Designing a minibinder against an 8-oxo-dGTP diphosphatase

A loop methionine stands out in the binding site on this 8-oxo-dGTP diphosphatase from Acidobacteriaceae, with residues from both ends of the starting minibinder gathered around it. Every structure and outcome here comes from prediction, so the effects on binding are plausible estimates that have not been measured.

Target sequence: MAKTHAPGPALRFVAAALIVRDKEVLIGQRRADQAMASLWEFPGGKIEPGESAQEALARELTEELGIQAEVGPAVTRIRHHYRHGGAVDLQFFAVRAFAGEINNQIYQQVRWVRLEDLPGYDFLAADRGLIRDLAAGKYL

Starting binder sequence: RLLQPDDIDDPEEERAFVAEQGLRVVRNSPHPRAPEVLRRVREDGSLSPDEKLRLLYSVLFDGPPASLEDPAAFFASNFILR

In silico complex, binder last:
Amino acid sequence: MAKTHAPGPALRFVAAALIVRDKEVLIGQRRADQAMASLWEFPGGKIEPGESAQEALARELTEELGIQAEVGPAVTRIRHHYRHGGAVDLQFFAVRAFAGEINNQIYQQVRWVRLEDLPGYDFLAADRGLIRDLAAGKYL
Amino acid sequence: RLLQPDDIDDPEEERAFVAEQGLRVVRNSPHPRAPEVLRRVREDGSLSPDEKLRLLYSVLFDGPPASLEDPAAFFASNFILR
């Protein structure tokens, strides 16, 4: 008999975008009224059943920013284990071209930030290693 | 620097922090029991952080969460953190 247990594994799969313009990347600040308020992140979200990572990211960028992004292969993939349990599997994609204008639908604010300035922003813990690597000139 | 679960050394403090974040997740839930659960979690000082998380979880899923080994980690990874 199959277990009747709540869905949702301890591991979440996420696709996120490094939207690049002139050595800057677009970052978003979480709303003041949501969980993990006011921390910074890269646009993206959960990969849903039946989606590729690229399909999920394209859908999320339309929903969050109103753009139709060209999504290629991942530039890096990070599995972050939280200190007290649980994990997230993060795939990061460079986005160098998109149609439409950025129209922020979910963040307090969005900002274009030089890669070397990223460490000055208070990012989600899962992104901290990537921020260090981007500031050092990796991946982009 | 804003506080995150990974920055909290004491597991009990971390669980309390995650429970507080969980209130923000459930606040907009359409579940019929969400208003009662939110009120209990905010107001009932006798509830432990784990009891709070199990109540919040019950609003987000159809089923008993009693078998979860670590409700805080499960809740955080699925609903609070990316």

Each design makes substitutions in the parent, the best binder so far, and is compared with it.

1. What happens when the binder's arginine 24 is changed to alanine? The substitution is predicted to be neutral, and the parent stays. In the first helix, Arg24 lies against the target's Gln34 and Ala35 and hydrogen-bonds to the Gln34 backbone. Alanine keeps only the packing against Gln34, but the binder's Arg27 now bonds to the backbone of target Asp33, which may compensate.

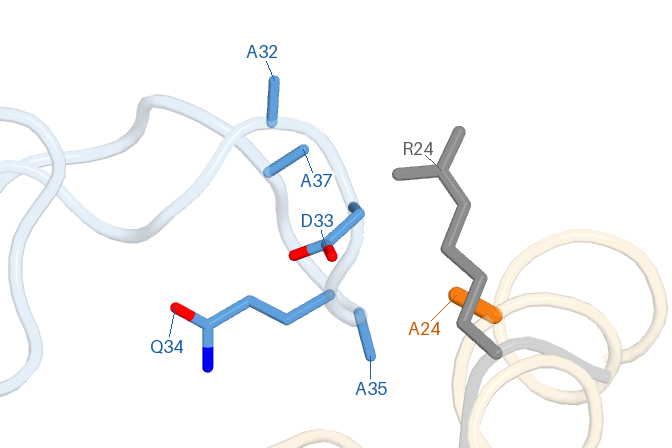
Arginine 24 to alanine near target Asp33, Gln34 and Ala35, with the old side chain gray, the new one orange and target residues blue. These views use one predicted model apiece and draw its polar contacts as dashes; the text counts only contacts that most of the models share.

2. How does the binder fare with isoleucine 8 changed to aspartate and aspartate 70 to asparagine? It ranks far worse, and the complex cannot be modelled reliably. Both are loop residues: Ile8 hydrogen-bonds to the target's His84 through its backbone, while Asp70 only grazes that histidine. Another charge in the acidic stretch around position 8 might unsettle the loop, but either substitution could be responsible.

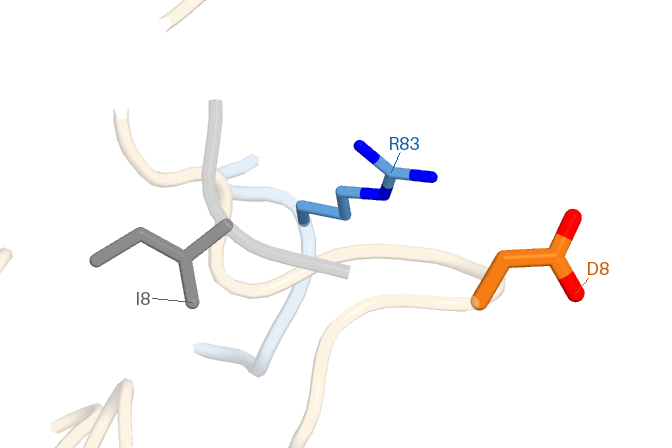
Isoleucine 8 to aspartate, drawn on the parent's pose beside target Arg83.

3. What is the effect of changing phenylalanine 79 to valine in the binder's fourth helix? The ranking is essentially unchanged, so the parent is kept. Both side chains merely brush the target's Arg12, suggesting that the ring contributes little to the interface.

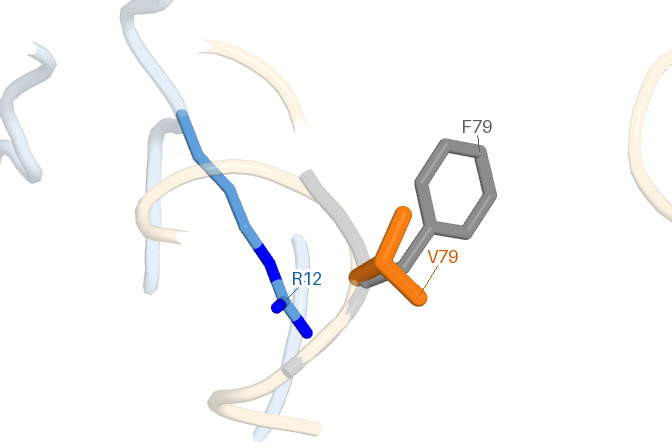
Phenylalanine 79 to valine beside target Arg12.

4. In the same helix, what comes of changing serine 77 to aspartate? The calculation disfavors it and finds no dependable binding arrangement. Ser77 hydrogen-bonds to the backbone of target Ala10, and its own backbone bonds to target Arg12. A small hydroxyl probably suits this close approach better than a larger, charged group that cannot donate a hydrogen bond.

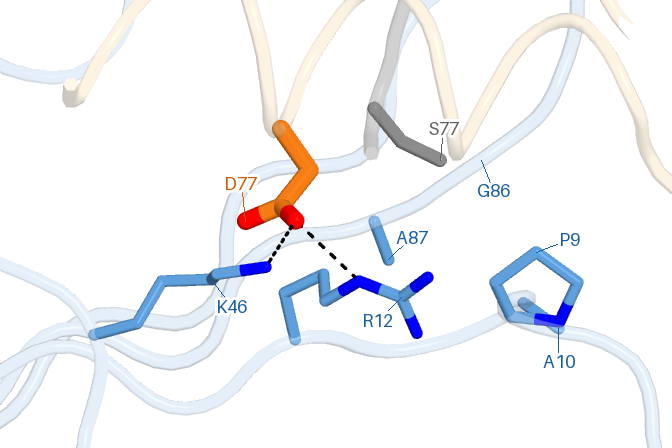
Serine 77 to aspartate near target Ala10, Arg12 and Ala87.

5. What if the binder's last residue, arginine 82, is changed to valine? This is predicted to weaken binding, and the binder's placement becomes uncertain. Arg82 packs against the target's Glu41 and Leu124, bonds to the Phe42 backbone and forms a salt bridge with Asp127. Valine presumably lacks the reach and charge for these acidic surroundings.

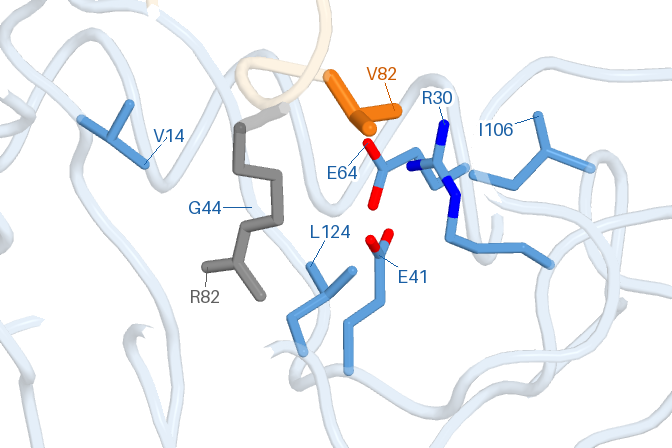
Arginine 82 to valine, drawn on the parent's pose near target Val14, Glu41 and Leu124.

6. How does changing aspartate 6 to isoleucine affect the binder? The substitution is predicted to be strongly deleterious, leaving no trustworthy model of the complex. From the N-terminal loop, Asp6 hydrogen-bonds to the target's His80 and the Arg83 backbone while resting against Tyr82 and Ala125. Isoleucine has no side-chain hydrogen-bonding groups, so it likely removes a polar anchor.

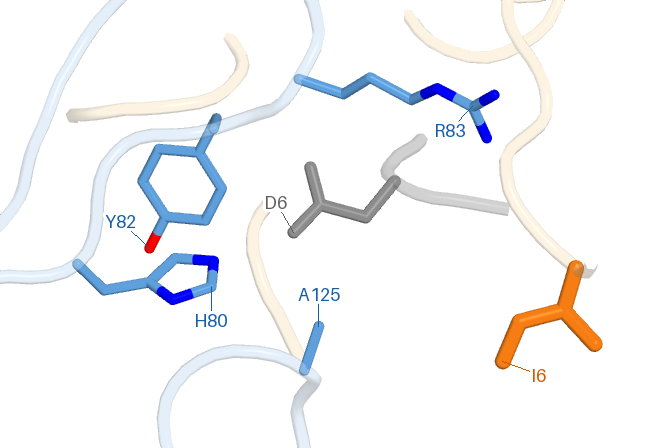
Aspartate 6 to isoleucine, drawn on the parent's pose among target His80, Tyr82, Arg83 and Ala125.

7. Next door, what follows from changing aspartate 7 to tyrosine? The design ranks worse. A salt bridge with the target's Arg128 gives way to a hydrogen bond, and the binder's Asp6 loses contacts with target Tyr82 and the Arg83 backbone. New contacts with target His84 apparently do not make up for these losses.

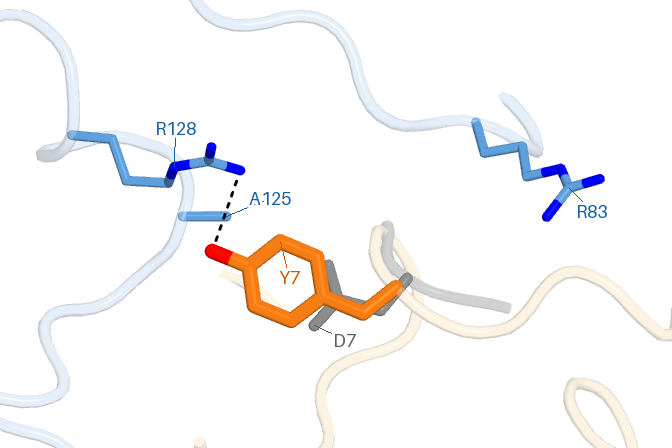
Aspartate 7 to tyrosine near target Arg83, Ala125 and Arg128.

8. What results from changing the binder's isoleucine 8 to glutamate and phenylalanine 74 to leucine? The pair is strongly disfavored, and its position on the target is unresolved. In the parent, the Ile8 backbone bonds to target His84, and Phe74, in the fourth helix, just skims target Gly8. An acid at position 8 is shared with design 2, which casts suspicion on it, though it is not tested alone.

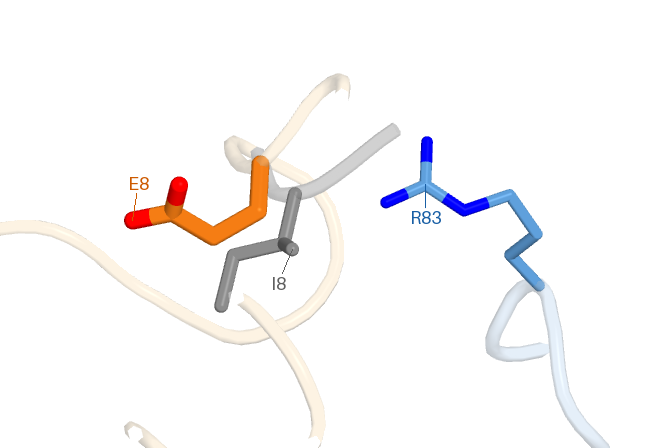
Isoleucine 8 to glutamate beside target Arg83.

9. What does changing alanine 76 to methionine do in the binder's fourth helix? It is predicted to strengthen binding, and this design becomes the parent. Alanine has no consistent target contact, whereas methionine reaches the target's Tyr82, a plausible gain for a flexible, nonpolar side chain beside an aromatic ring. The binder's Phe74 and Arg82 also pick up packing against target Pro7 and Leu90, respectively.

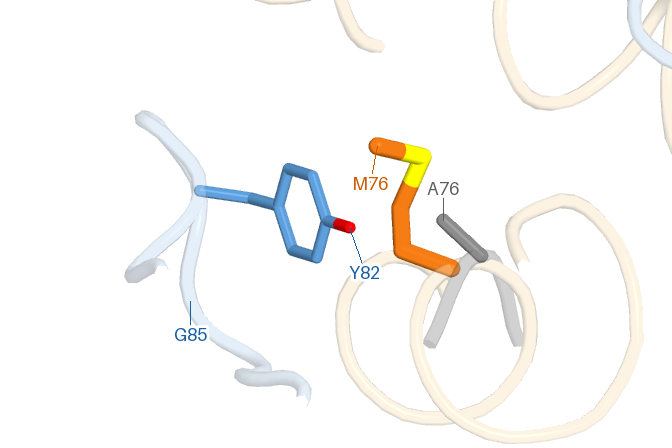
Alanine 76 to methionine near target Tyr82 and Gly85.

10. How does the binder respond to changing glutamate 14 to lysine and aspartate 70 to leucine? The combination is predicted to be deleterious. In the first helix, Glu14 now both packs against and hydrogen-bonds to the target's His84, and lysine keeps only the packing. Leu70 loses the aspartate's faint contact with His84. A positive charge near target Arg83 may be unwelcome, but the two effects cannot be separated.

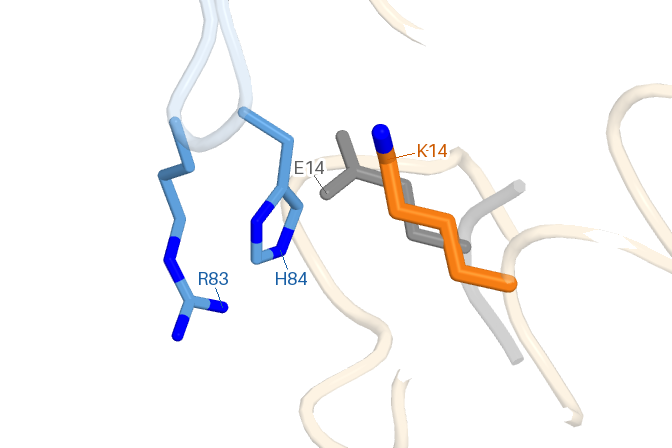
Glutamate 14 to lysine near target Arg83 and His84.

11. And what about glutamate 14 to serine alone? This ranks better and is carried forward. Serine also keeps the packing against target His84 without the hydrogen bond, so that bond appears dispensable. The binder's Ile8 regains a backbone bond to His84, perhaps because the smaller side chain leaves room. Other contacts disappear, however, so the gain is only partly explained.

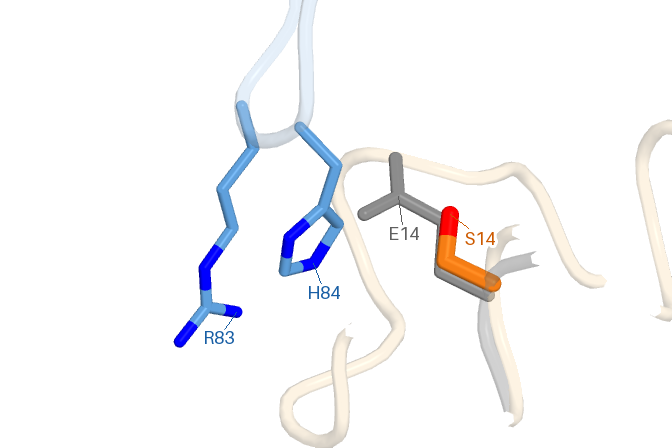
Glutamate 14 to serine near target Arg83 and His84.

12. What happens with the binder's glutamine 4 changed to glutamate and leucine 81 to glutamine? Predicted binding is much weaker. In the N-terminal loop, Glu4 retains the glutamine's packing and its bond to the backbone of target Ala125, but loses the bond to the Phe123 backbone, probably because a carboxylate cannot donate one. In the C-terminal loop, Leu81 sits against the target's Met36, Tyr82 and Leu124, whereas polar Gln81 only grazes Arg12 and Leu124. Either loss could matter.

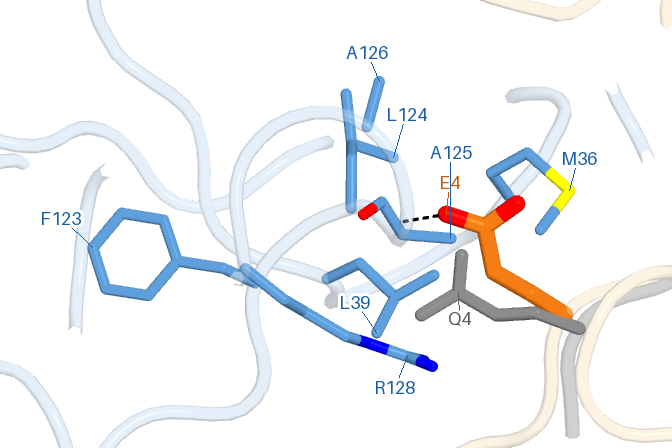
Glutamine 4 to glutamate among target Met36, Leu39, Phe123, Leu124 and Ala125.

13. How does the design rank with the binder's leucine 2 changed to methionine and serine 77 to tyrosine? It ranks far worse. Met2 preserves the leucine's contacts with the target's Ser38, Leu39 and Asp122. Tyr77 spreads along the target from Gly8 to Arg12 but gives up the serine's bonds to the Ala10 and Ala87 backbones. Together with design 4, this points to position 77, although Met2 is not cleared.

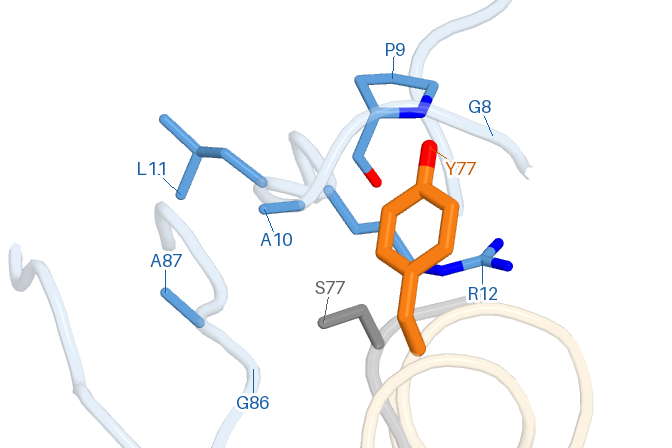
Serine 77 to tyrosine near target Pro9, Ala10, Arg12 and Ala87.

14. What comes of changing the binder's phenylalanine 79 to valine and leucine 81 to phenylalanine? The calculation favors the pair, and both pass into the new parent. Val79 has no lasting target contact, giving up a marginal one with Arg12. Phe81 meets the target's Met36, Tyr82 and Leu124 just as leucine does, and its ring may fill that hydrophobic space better. Since Val79 is predicted to be neutral in design 3, Phe81 is the likelier contributor, though it is not tested by itself.

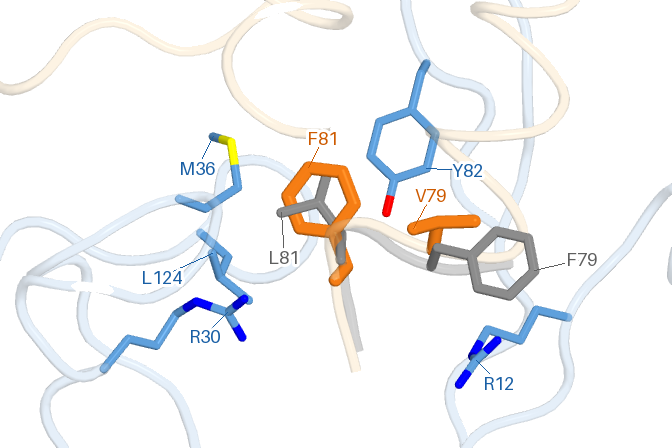
Leucine 81 to phenylalanine and phenylalanine 79 to valine, near target Arg12, Met36, Tyr82 and Leu124.

15. What is the effect of changing serine 67 to valine in a binder loop? It is predicted to be neutral and is not adopted. Although Ser67 hydrogen-bonds to the target's His5 in the starting design, neither serine nor valine holds a consistent target contact here.

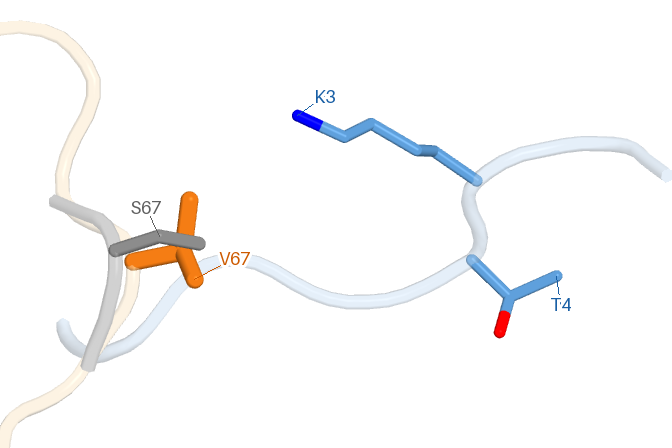
Serine 67 to valine near target Lys3 and Thr4.

16. What if the binder's glutamine 4 is changed to phenylalanine? The substitution is predicted to weaken binding greatly. The ring keeps the packing against target Met36, Leu39, Leu124 and Ala125 and adds Tyr82, but the hydrogen bonds to the Phe123 and Ala125 backbones vanish. The binder's Leu2 also loses its backbone bond to target Asp122. As design 12 suggests, this position seems to need an amide.

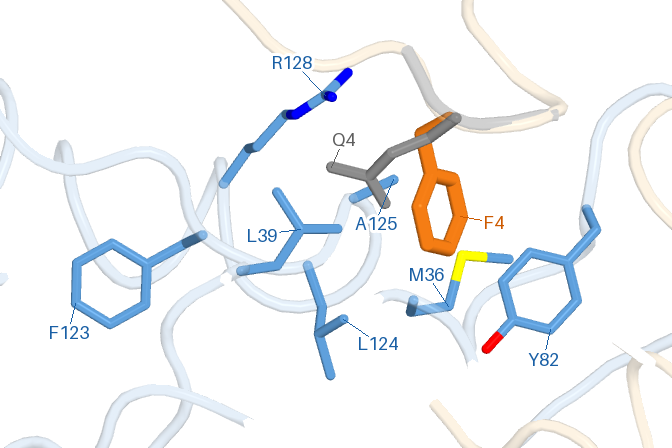
Glutamine 4 to phenylalanine among target Met36, Leu39, Tyr82, Phe123, Leu124 and Ala125.

The best binder overall is design 14, which ranks far better than the start and has a confidently predicted interface. It carries glutamate 14 to serine, alanine 76 to methionine, phenylalanine 79 to valine and leucine 81 to phenylalanine.

Final binder sequence: RLLQPDDIDDPEESRAFVAEQGLRVVRNSPHPRAPEVLRRVREDGSLSPDEKLRLLYSVLFDGPPASLEDPAAFFMSNVIFR

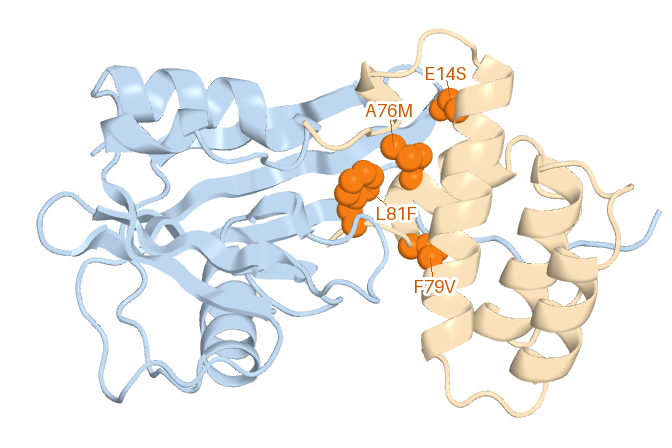
The whole final complex, with the target pale blue, the binder pale orange and the side chains that differ from the start as orange spheres.

The predictions favor a binder that combines polar anchors with hydrophobic packing. The anchors are Gln4 for the target backbone at Phe123 and Ala125, Asp6 for target His80 and the Arg83 backbone, Asp7 for target Arg128, Ser77 for the target backbone at Ala10 and Ala87, and Arg82 for target Asp127. For packing, they favor methionine at binder position 76 against target Tyr82, and a large nonpolar residue, probably phenylalanine, at 81 against target Met36, Tyr82 and Leu124. A small serine suits binder position 14, while 24, 67 and 79 tolerate the substitutions tried.

The calculations disfavor trading an anchor's hydrogen bonds or charge for bulk or nonpolar surface, and they disfavor an acid at binder position 77. On the weaker evidence of paired substitutions, they also argue against acids at binder positions 4 and 8, lysine at 14 and a polar side chain at 81.